Shaping a nanobody against a HEPN domain protein

The target is a HEPN domain-containing protein from Aestuariivivens, possibly a single domain of it: MKNQSTQLFEKAFKNLTEANKELYRPEEDIIAYSICKNSQMAIMNFLKGYLSKRGVNPDAYKTIDQLFDKCKTLNKNFEKIDLSNLNCTNHEMDSRYCHEVSKINTCFATANNLYAFLKDEKELTS

The starting binder is a 113-residue nanobody: QVQLQESGGGLVQAGGSLRLSCAASGNSFSTNAMGWYRQAPGKEREFVAAIANVELTHYADSVKGRFTISRDNAKNTVYLQMNSLKPEDTAVYYCASQGREYWGQGTQVTVSS

In silico complex, binder last:
């Protein structure tokens, strides 16, 4: 049986992989919404996974901003992560406000930077 | 700003191998995913391979099994190992940052039959 933290990290990695595959398709075939949606879902699930690993119930937090703020209270190194290029950090992911998509290159880069940070901090393994 | 420098191109016989390098300088935000593209004379630039980290690699169907992309994060350098080269692989190979925002100047790969 996998614990909640492991399941969340695996889900986040799947989201990141889907965003990556879409990013490198021919330009005329790229679905920009899918890249940023999957990138932000990856970020949300990475942050939830971190909270779960630290014994905090991630379901208490509804938005990326709420999750990120809590993560920063637990580990100040999260301040190195720049989320300012995301368009939906203060809304729930299924909100109508999360359909606007811009800066697809920065959506993926932000998600991948968070992944790299967690990997470097050795948080993705038990 | 990001600067990309390719090296390692050259002339090789069919069936041979080459290793291309792409050294990147600049902020890590723009270089956390890197790719290789190529352009043969009279053709559009096409995707070859990309890497975001050692576990996130992607290849064009035409090069799968023959080319391997890798990276050394300490050197901020991305590599393309090209094996079993064919004349059809002849092109200028370009390194590009995430989203094709920054490009190197290209390195020529010529595969003779």
């Amino acid at each position: 049986m996998k614990n909640q933290s492991t399941q969340l990290f695996e889900k986040a990695f799947k989201n990141l992989t889907e965003a990556n595959k879409e990013l490198y398709r021919p330009e005329e075939d790229i679905i920009a919404y899918s890249i940023c949606k999957n990138s932000q879902m990856a970020i949300m699930n990475f942050l939830k996974g971190y909270l779960s690993k630290r014994g905090v119930n991630p379901d208490a937090y509804k938005t990326i901003d709420q999750l990120f703020d809590k993560c920063k209270t637990l580990n100040k190194n999260f301040e190195k992560i720049d989320l300012s290029n995301l368009n939906c950090t203060n809304h729930e992911m299924d909100s109508r406000y999360c359909h606007e998509v811009s800066k697809i290159n920065t959506c993926f880069a932000t998600a991948n930077n968070l992944y790299a940070f967690l990997k470097d901090e050795k948080e993705l393994t038990s | 700003q990001v600067q990309l420098q390719e090296s390692g191109g050259g002339l090789v016989q069919a069936g041979g191998s080459l290793r291309l390098s792409c050294a990147a300088s600049g902020n890590s935000f723009s270089t956390n995913a890197m790719g290789w593209y190529r352009q043969a004379p009279g053709k559009e630039r096409e995707f070859v391979a990309a890497i975001a980290n050692v576990e996130l690699t992607h290849y064009a169907d035409s090069v799968k099994g023959r080319f391997t992309i890798s990276r050394d994060n300490a050197k901020n350098t991305v590599y393309l190992q090209m094996n079993s080269l064919k004349p059809e692989d002849t092109a200028v190979y370009y390194c590009a940052s995430q989203g094709r925002e920054y490009w190197g100047q290209g390195t020529q790969v010529t595969v003779s039959s």

The site is mostly helical. At the start, the binder's CDR1 lies against target Ala109 and Asn113, CDR2 reaches Phe13, Asn112 and Tyr115, and CDR3 meets Leu23, Glu27 and Asn105. Target Tyr24 and Phe108 offer aromatic surfaces to pack against. Numbering runs sequentially along each chain, with no antibody scheme.

Every structure and binding effect here comes from computation, and none from measurement. Each round mutates the incumbent, the best binder so far.

What does Asn53 to His do in CDR2? Computed binding stays about level. Asn53 hydrogen-bonds to target Asn112 and rests against Tyr115, while histidine only grazes Asn112 and Ala116. Binder Val54 picks up packing on Tyr115 and Ala116, which may compensate. The starting design remains the incumbent.

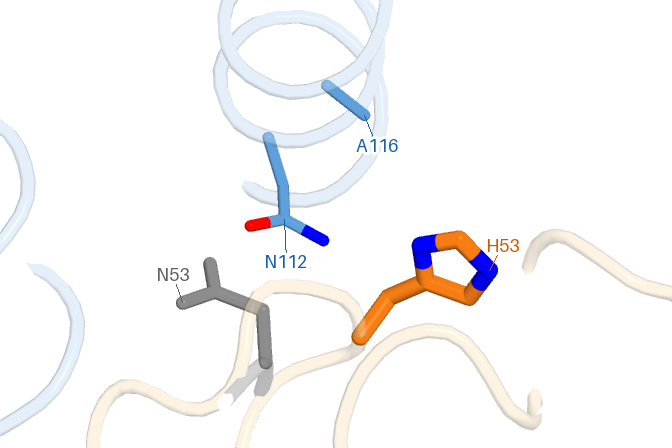
Asn53 to His near target Asn112 and Ala116, with the old side chain gray, the new one orange and target residues blue. These views use one predicted model apiece and draw its polar contacts as dashes; the description keeps to bonds found in a majority of the models.

How about Ala50 to Asp in CDR2 with Gln98 to Leu in CDR3? The pair is expected to reduce affinity and is dropped. Ala50 had packed against target Tyr24, and Gln98 against Leu23, Asn105 and Phe108, with a hydrogen bond to the Asn105 backbone. The variant has no reliable pose, so a buried charge and a lost polar group are only possible explanations.

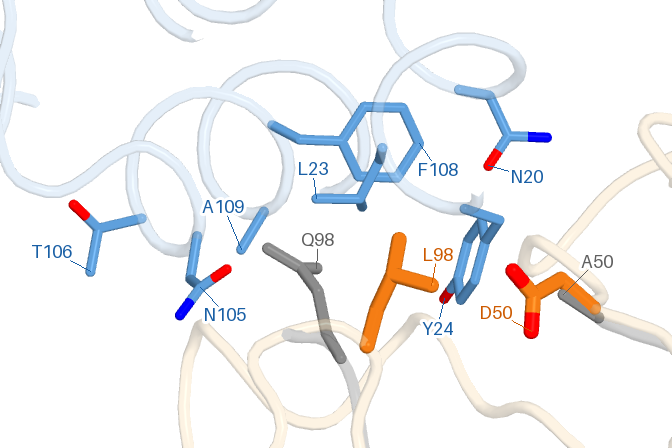
Gln98 to Leu and Ala50 to Asp, overlaid on the earlier pose near target Tyr24, Asn105 and Phe108.

What happens with Asn32 to Asp in CDR1 and Gly99 to Asp in CDR3? Computed binding goes down, and neither is kept. Asn32 had hydrogen-bonded to target Asn113, and Gly99 had skimmed Asn105. The model cannot place this variant with confidence. Either carboxylate might give up water without finding a partner.

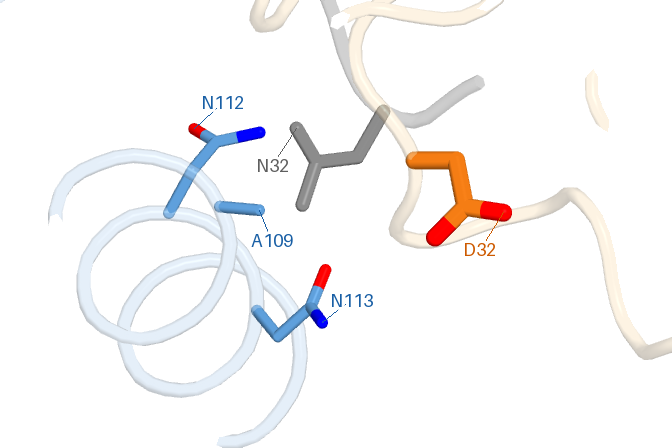
Asn32 to Asp beside target Ala109, Asn112 and Asn113.

Does Ala33 to Pro in CDR1 matter? Predicted affinity is essentially unchanged, so the incumbent stands. Proline keeps alanine's contact with target Phe108 and adds Ala109. However, binder Phe29 leaves Thr106 and Ala109, and Asn32 loses its bond to Asn113, so gains and losses may cancel.

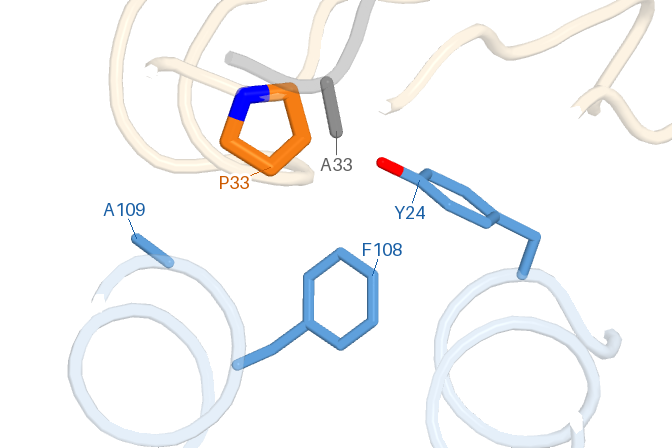
Ala33 to Pro with target Tyr24, Phe108 and Ala109.

And Gly99 to Ile? This is expected to enhance affinity, and it becomes the incumbent. Where glycine offered almost nothing, isoleucine packs against target Leu23 and Tyr24, while its backbone hydrogen-bonds to Asn105. Covering that nonpolar patch plausibly helps, although contacts also shift in CDR1 and binder His58 settles against Tyr24.

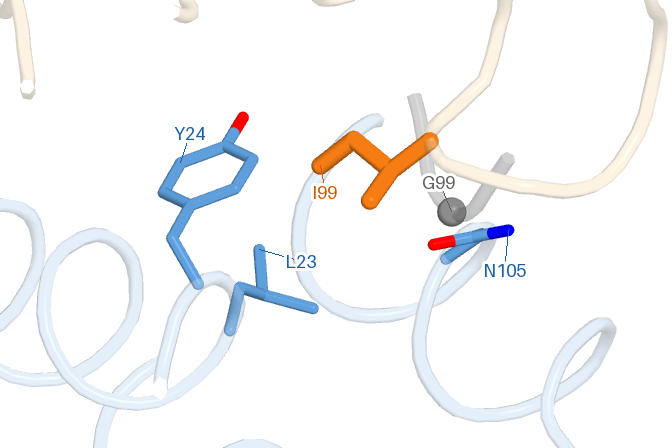
Gly99 to Ile with target Leu23, Tyr24 and Asn105.

What follows from Ala52 to Met in CDR2 plus Ile99 to Leu? Computed binding falls sharply, and both are discarded. Ala52 had sat against target Phe108 with its backbone bonded to Asn112, and Ile99 against Leu23 and Tyr24. Methionine may be too long, or leucine the wrong shape, but no trustworthy pose emerges to tell us.

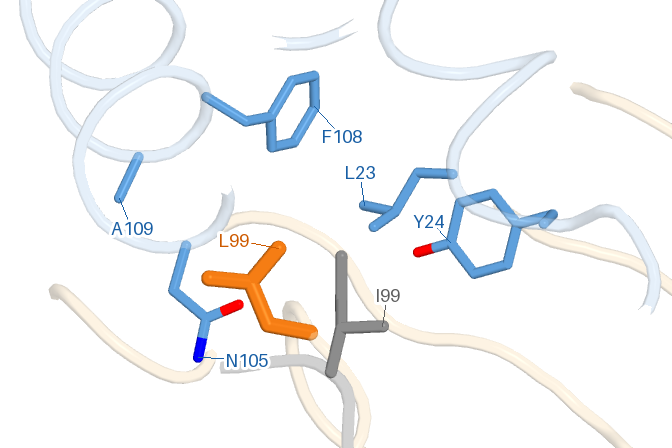
Ile99 to Leu near target Leu23, Tyr24 and Asn105.

What if Ala33 to Pro comes with Gln98 to Arg? Computed binding goes up, and both join the incumbent. Arginine retains the backbone hydrogen bond to target Asn105 and adds bonds to Thr106 and the Ser102 backbone, a good use of its long reach and multiple donors. Proline firms up a faint contact with Phe108. Its earlier neutral result hints that arginine matters more, but that was in a different background.

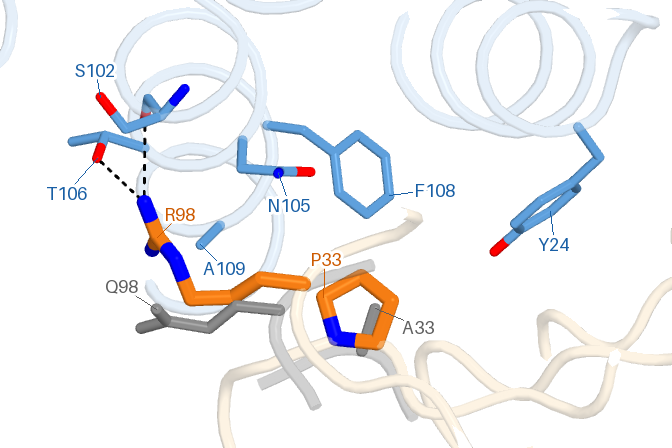
Gln98 to Arg and Ala33 to Pro with target Ser102, Asn105, Thr106 and Phe108.

How does Ala52 to Ser play out? It is expected to reduce affinity greatly, so alanine stays. Serine loses both the packing on target Phe108 and the backbone bond to Asn112. Nearby, binder Asn53 and Glu55 lose their hydrogen bonds to Asn112 and Tyr115. One added hydroxyl seems enough to unseat CDR2 from a snug, nonpolar spot.

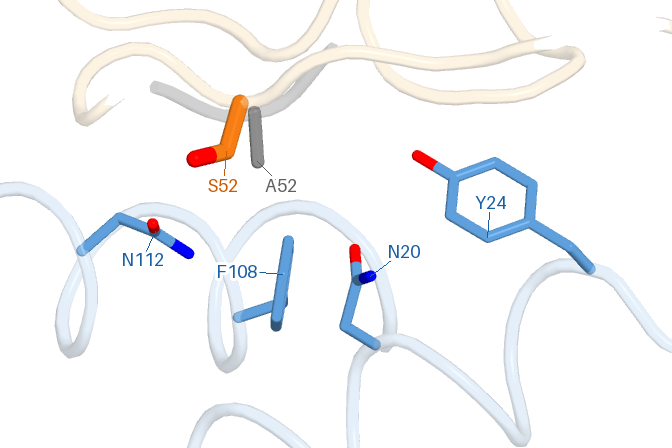
Ala52 to Ser near target Phe108 and Asn112.

What about Glu55 to Val in CDR2 with Ile99 to Lys? Predicted affinity drops steeply, leaving the incumbent in place. Valine cannot reproduce Glu55's hydrogen bond to target Tyr115 or its salt bridge with Lys119, and lysine brings a charge where isoleucine lay against Tyr24. Either could be responsible, and the new pose is too uncertain to interpret.

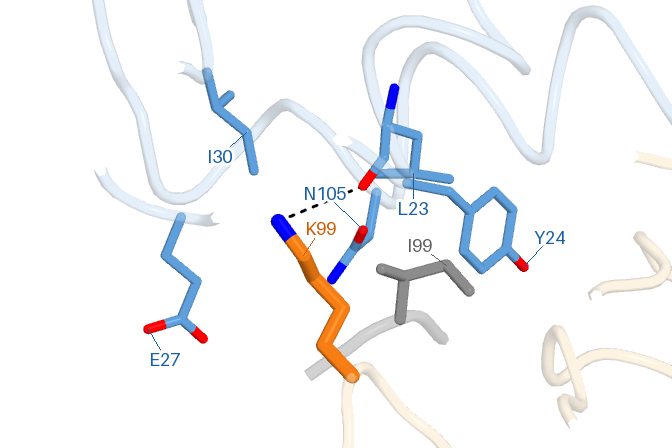
Ile99 to Lys near target Leu23, Tyr24 and Glu27.

Where do Pro33 to Ala and Glu101 to Leu in CDR3 lead? Computed binding goes far down, and neither is retained. Pro33 had packed on target Phe108, while Glu101 touched Ser102 and hydrogen-bonded to Asn105. There is no dependable pose. Alanine served in earlier designs, which casts suspicion on the lost glutamate without isolating it.

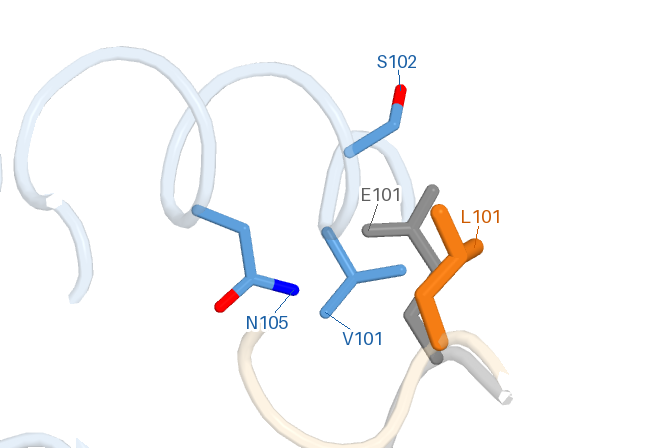
Glu101 to Leu, overlaid on the earlier pose near target Val101, Ser102 and Asn105.

How do Thr31 to Glu in CDR1 and Ala50 to Leu fare? Together they are expected to reduce affinity, so they are set aside. Glutamate keeps the contact with target Asn113 and adds a backbone bond to Asn112. Leucine touches Tyr24 as alanine did, but binder Ile99 loses that ring. Crowding is possible, though the contacts give no clear explanation.

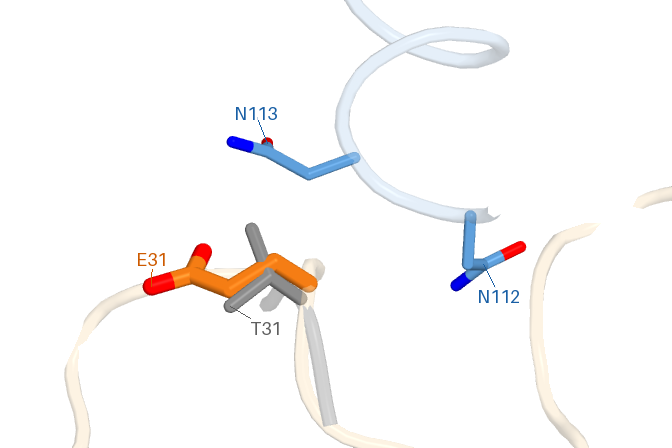
Thr31 to Glu beside target Asn112 and Asn113.

What comes of Thr31 to Ser with Ile99 to Ala? Computed binding rises, making this the incumbent. Threonine only packed on target Asn113. Serine also hydrogen-bonds to it, touches Ala109 and bonds through its backbone to Asn112. Alanine gives up the backbone bond to Asn105 but contacts both Leu23 and Tyr24, so that patch apparently needs little bulk.

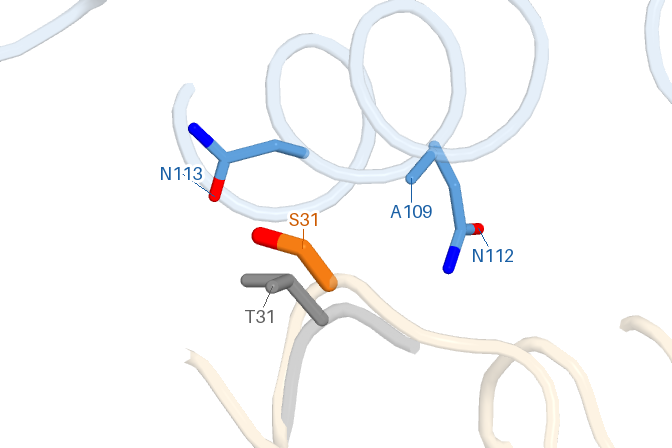
Thr31 to Ser with target Ala109, Asn112 and Asn113.

And Ser30 to Arg in CDR1 alongside His58 to Lys in CDR2? The combination is expected to enhance affinity and is carried forward. Ser30 hardly reached target Asn112, whereas arginine hydrogen-bonds to Asn113, lies along Ala116 and forms a salt bridge with Asp120. Lysine packs against Tyr24, which histidine only brushed. Both look useful, but their shares cannot be separated.

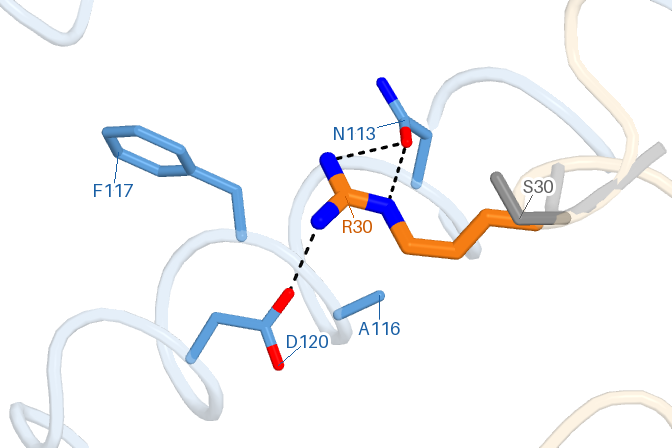
Ser30 to Arg with target Asn113, Ala116 and Asp120.

What does changing Ser31 to Thr do on its own? Computed binding goes down, so serine stays. Threonine keeps the backbone bond to target Asn112 but loses the Ala109 contact and the Asn113 hydrogen bond. Binder Arg30 also loses its bond to Asn113. The extra methyl probably hinders a close fit, suggesting that serine contributed to the earlier paired gain.

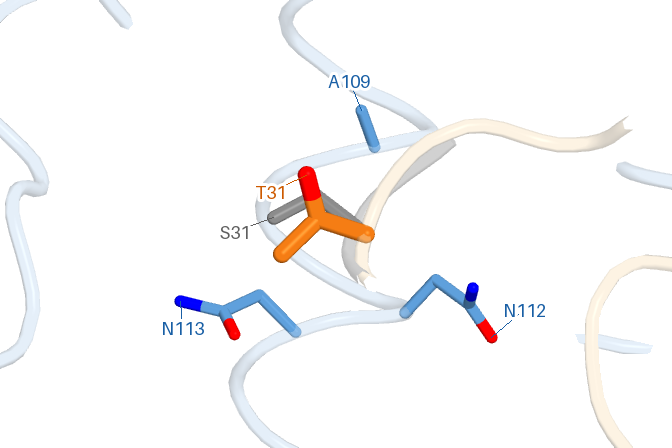
Ser31 to Thr with target Ala109, Asn112 and Asn113.

What is the effect of Arg30 to Leu with Arg100 to Glu in CDR3? A large loss of affinity is predicted, and both arginines stay. Leucine merely touches target Asn113, with no bridge to Asp120. Arg100 had bonded to the Leu23 backbone and formed a salt bridge with Glu27, whereas glutamate makes no stable contact and may be repelled. Two charge pairs disappear together, so neither takes sole blame.

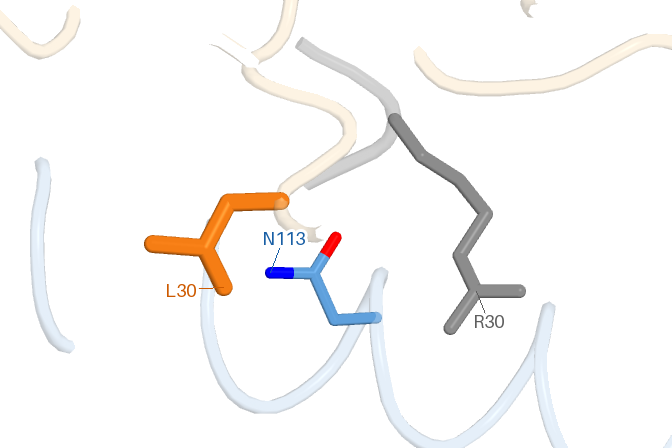
Arg30 to Leu near target Asn113, with the old binder overlaid on the new pose.

How does Ala99 to Asp behave? Computed binding goes down sharply, and the incumbent holds. Aspartate abandons target Leu23 and Tyr24 for Asn105, while binder Arg30, Ser31 and Arg98 each lose a hydrogen bond. A carboxylate seems poorly suited to this nonpolar patch, and the disturbance extends into CDR1.

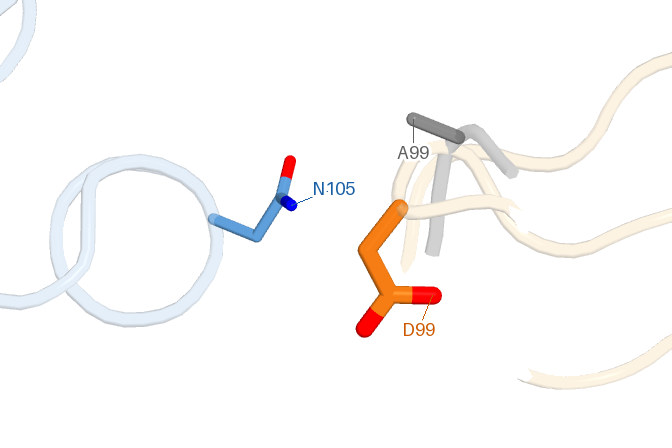
Ala99 to Asp near target Asn105, with the old binder overlaid on the new pose.

The best design overall carries Ser30 to Arg, Thr31 to Ser, Ala33 to Pro, His58 to Lys, Gln98 to Arg and Gly99 to Ala. Its interface is confidently modelled, and its predicted binding is far better than the starting nanobody's: QVQLQESGGGLVQAGGSLRLSCAASGNSFRSNPMGWYRQAPGKEREFVAAIANVELTKYADSVKGRFTISRDNAKNTVYLQMNSLKPEDTAVYYCASRAREYWGQGTQVTVSS

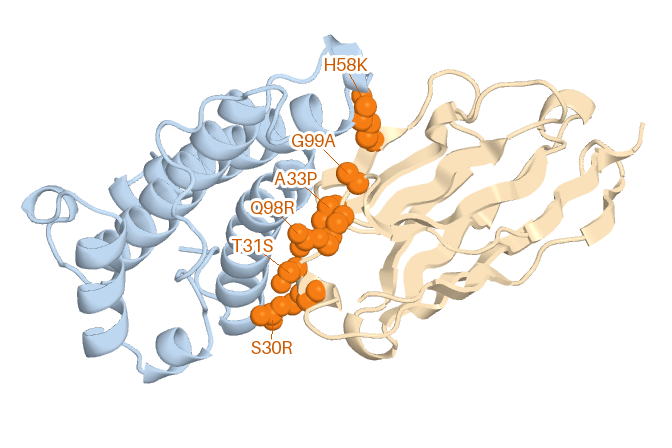
The whole final complex, with the target pale blue, the binder pale orange and side chains that differ from the start as orange spheres.

So what does this target want? The predictions favor compact nonpolar side chains against its exposed hydrophobic residues: binder Ala52 and Pro33 on Phe108, Ala50 on Tyr24, and alanine or isoleucine at 99 on Leu23 and Tyr24. Around these they favor well-placed hydrogen bonds, from binder Ser31 to target Asn113, Arg98 to Ser102 and Thr106, and Glu101 to Asn105. Complementary charges complete the interface, with binder Arg30, Glu55 and Arg100 meeting target Asp120, Lys119 and Glu27, though none was tested alone.

The clearest things to avoid in these models are serine at binder position 52, aspartate at 99 and threonine in place of Ser31. Paired mutations also argue, less directly, against enlarging Ala50 or Ala52 and against removing the salt bridges.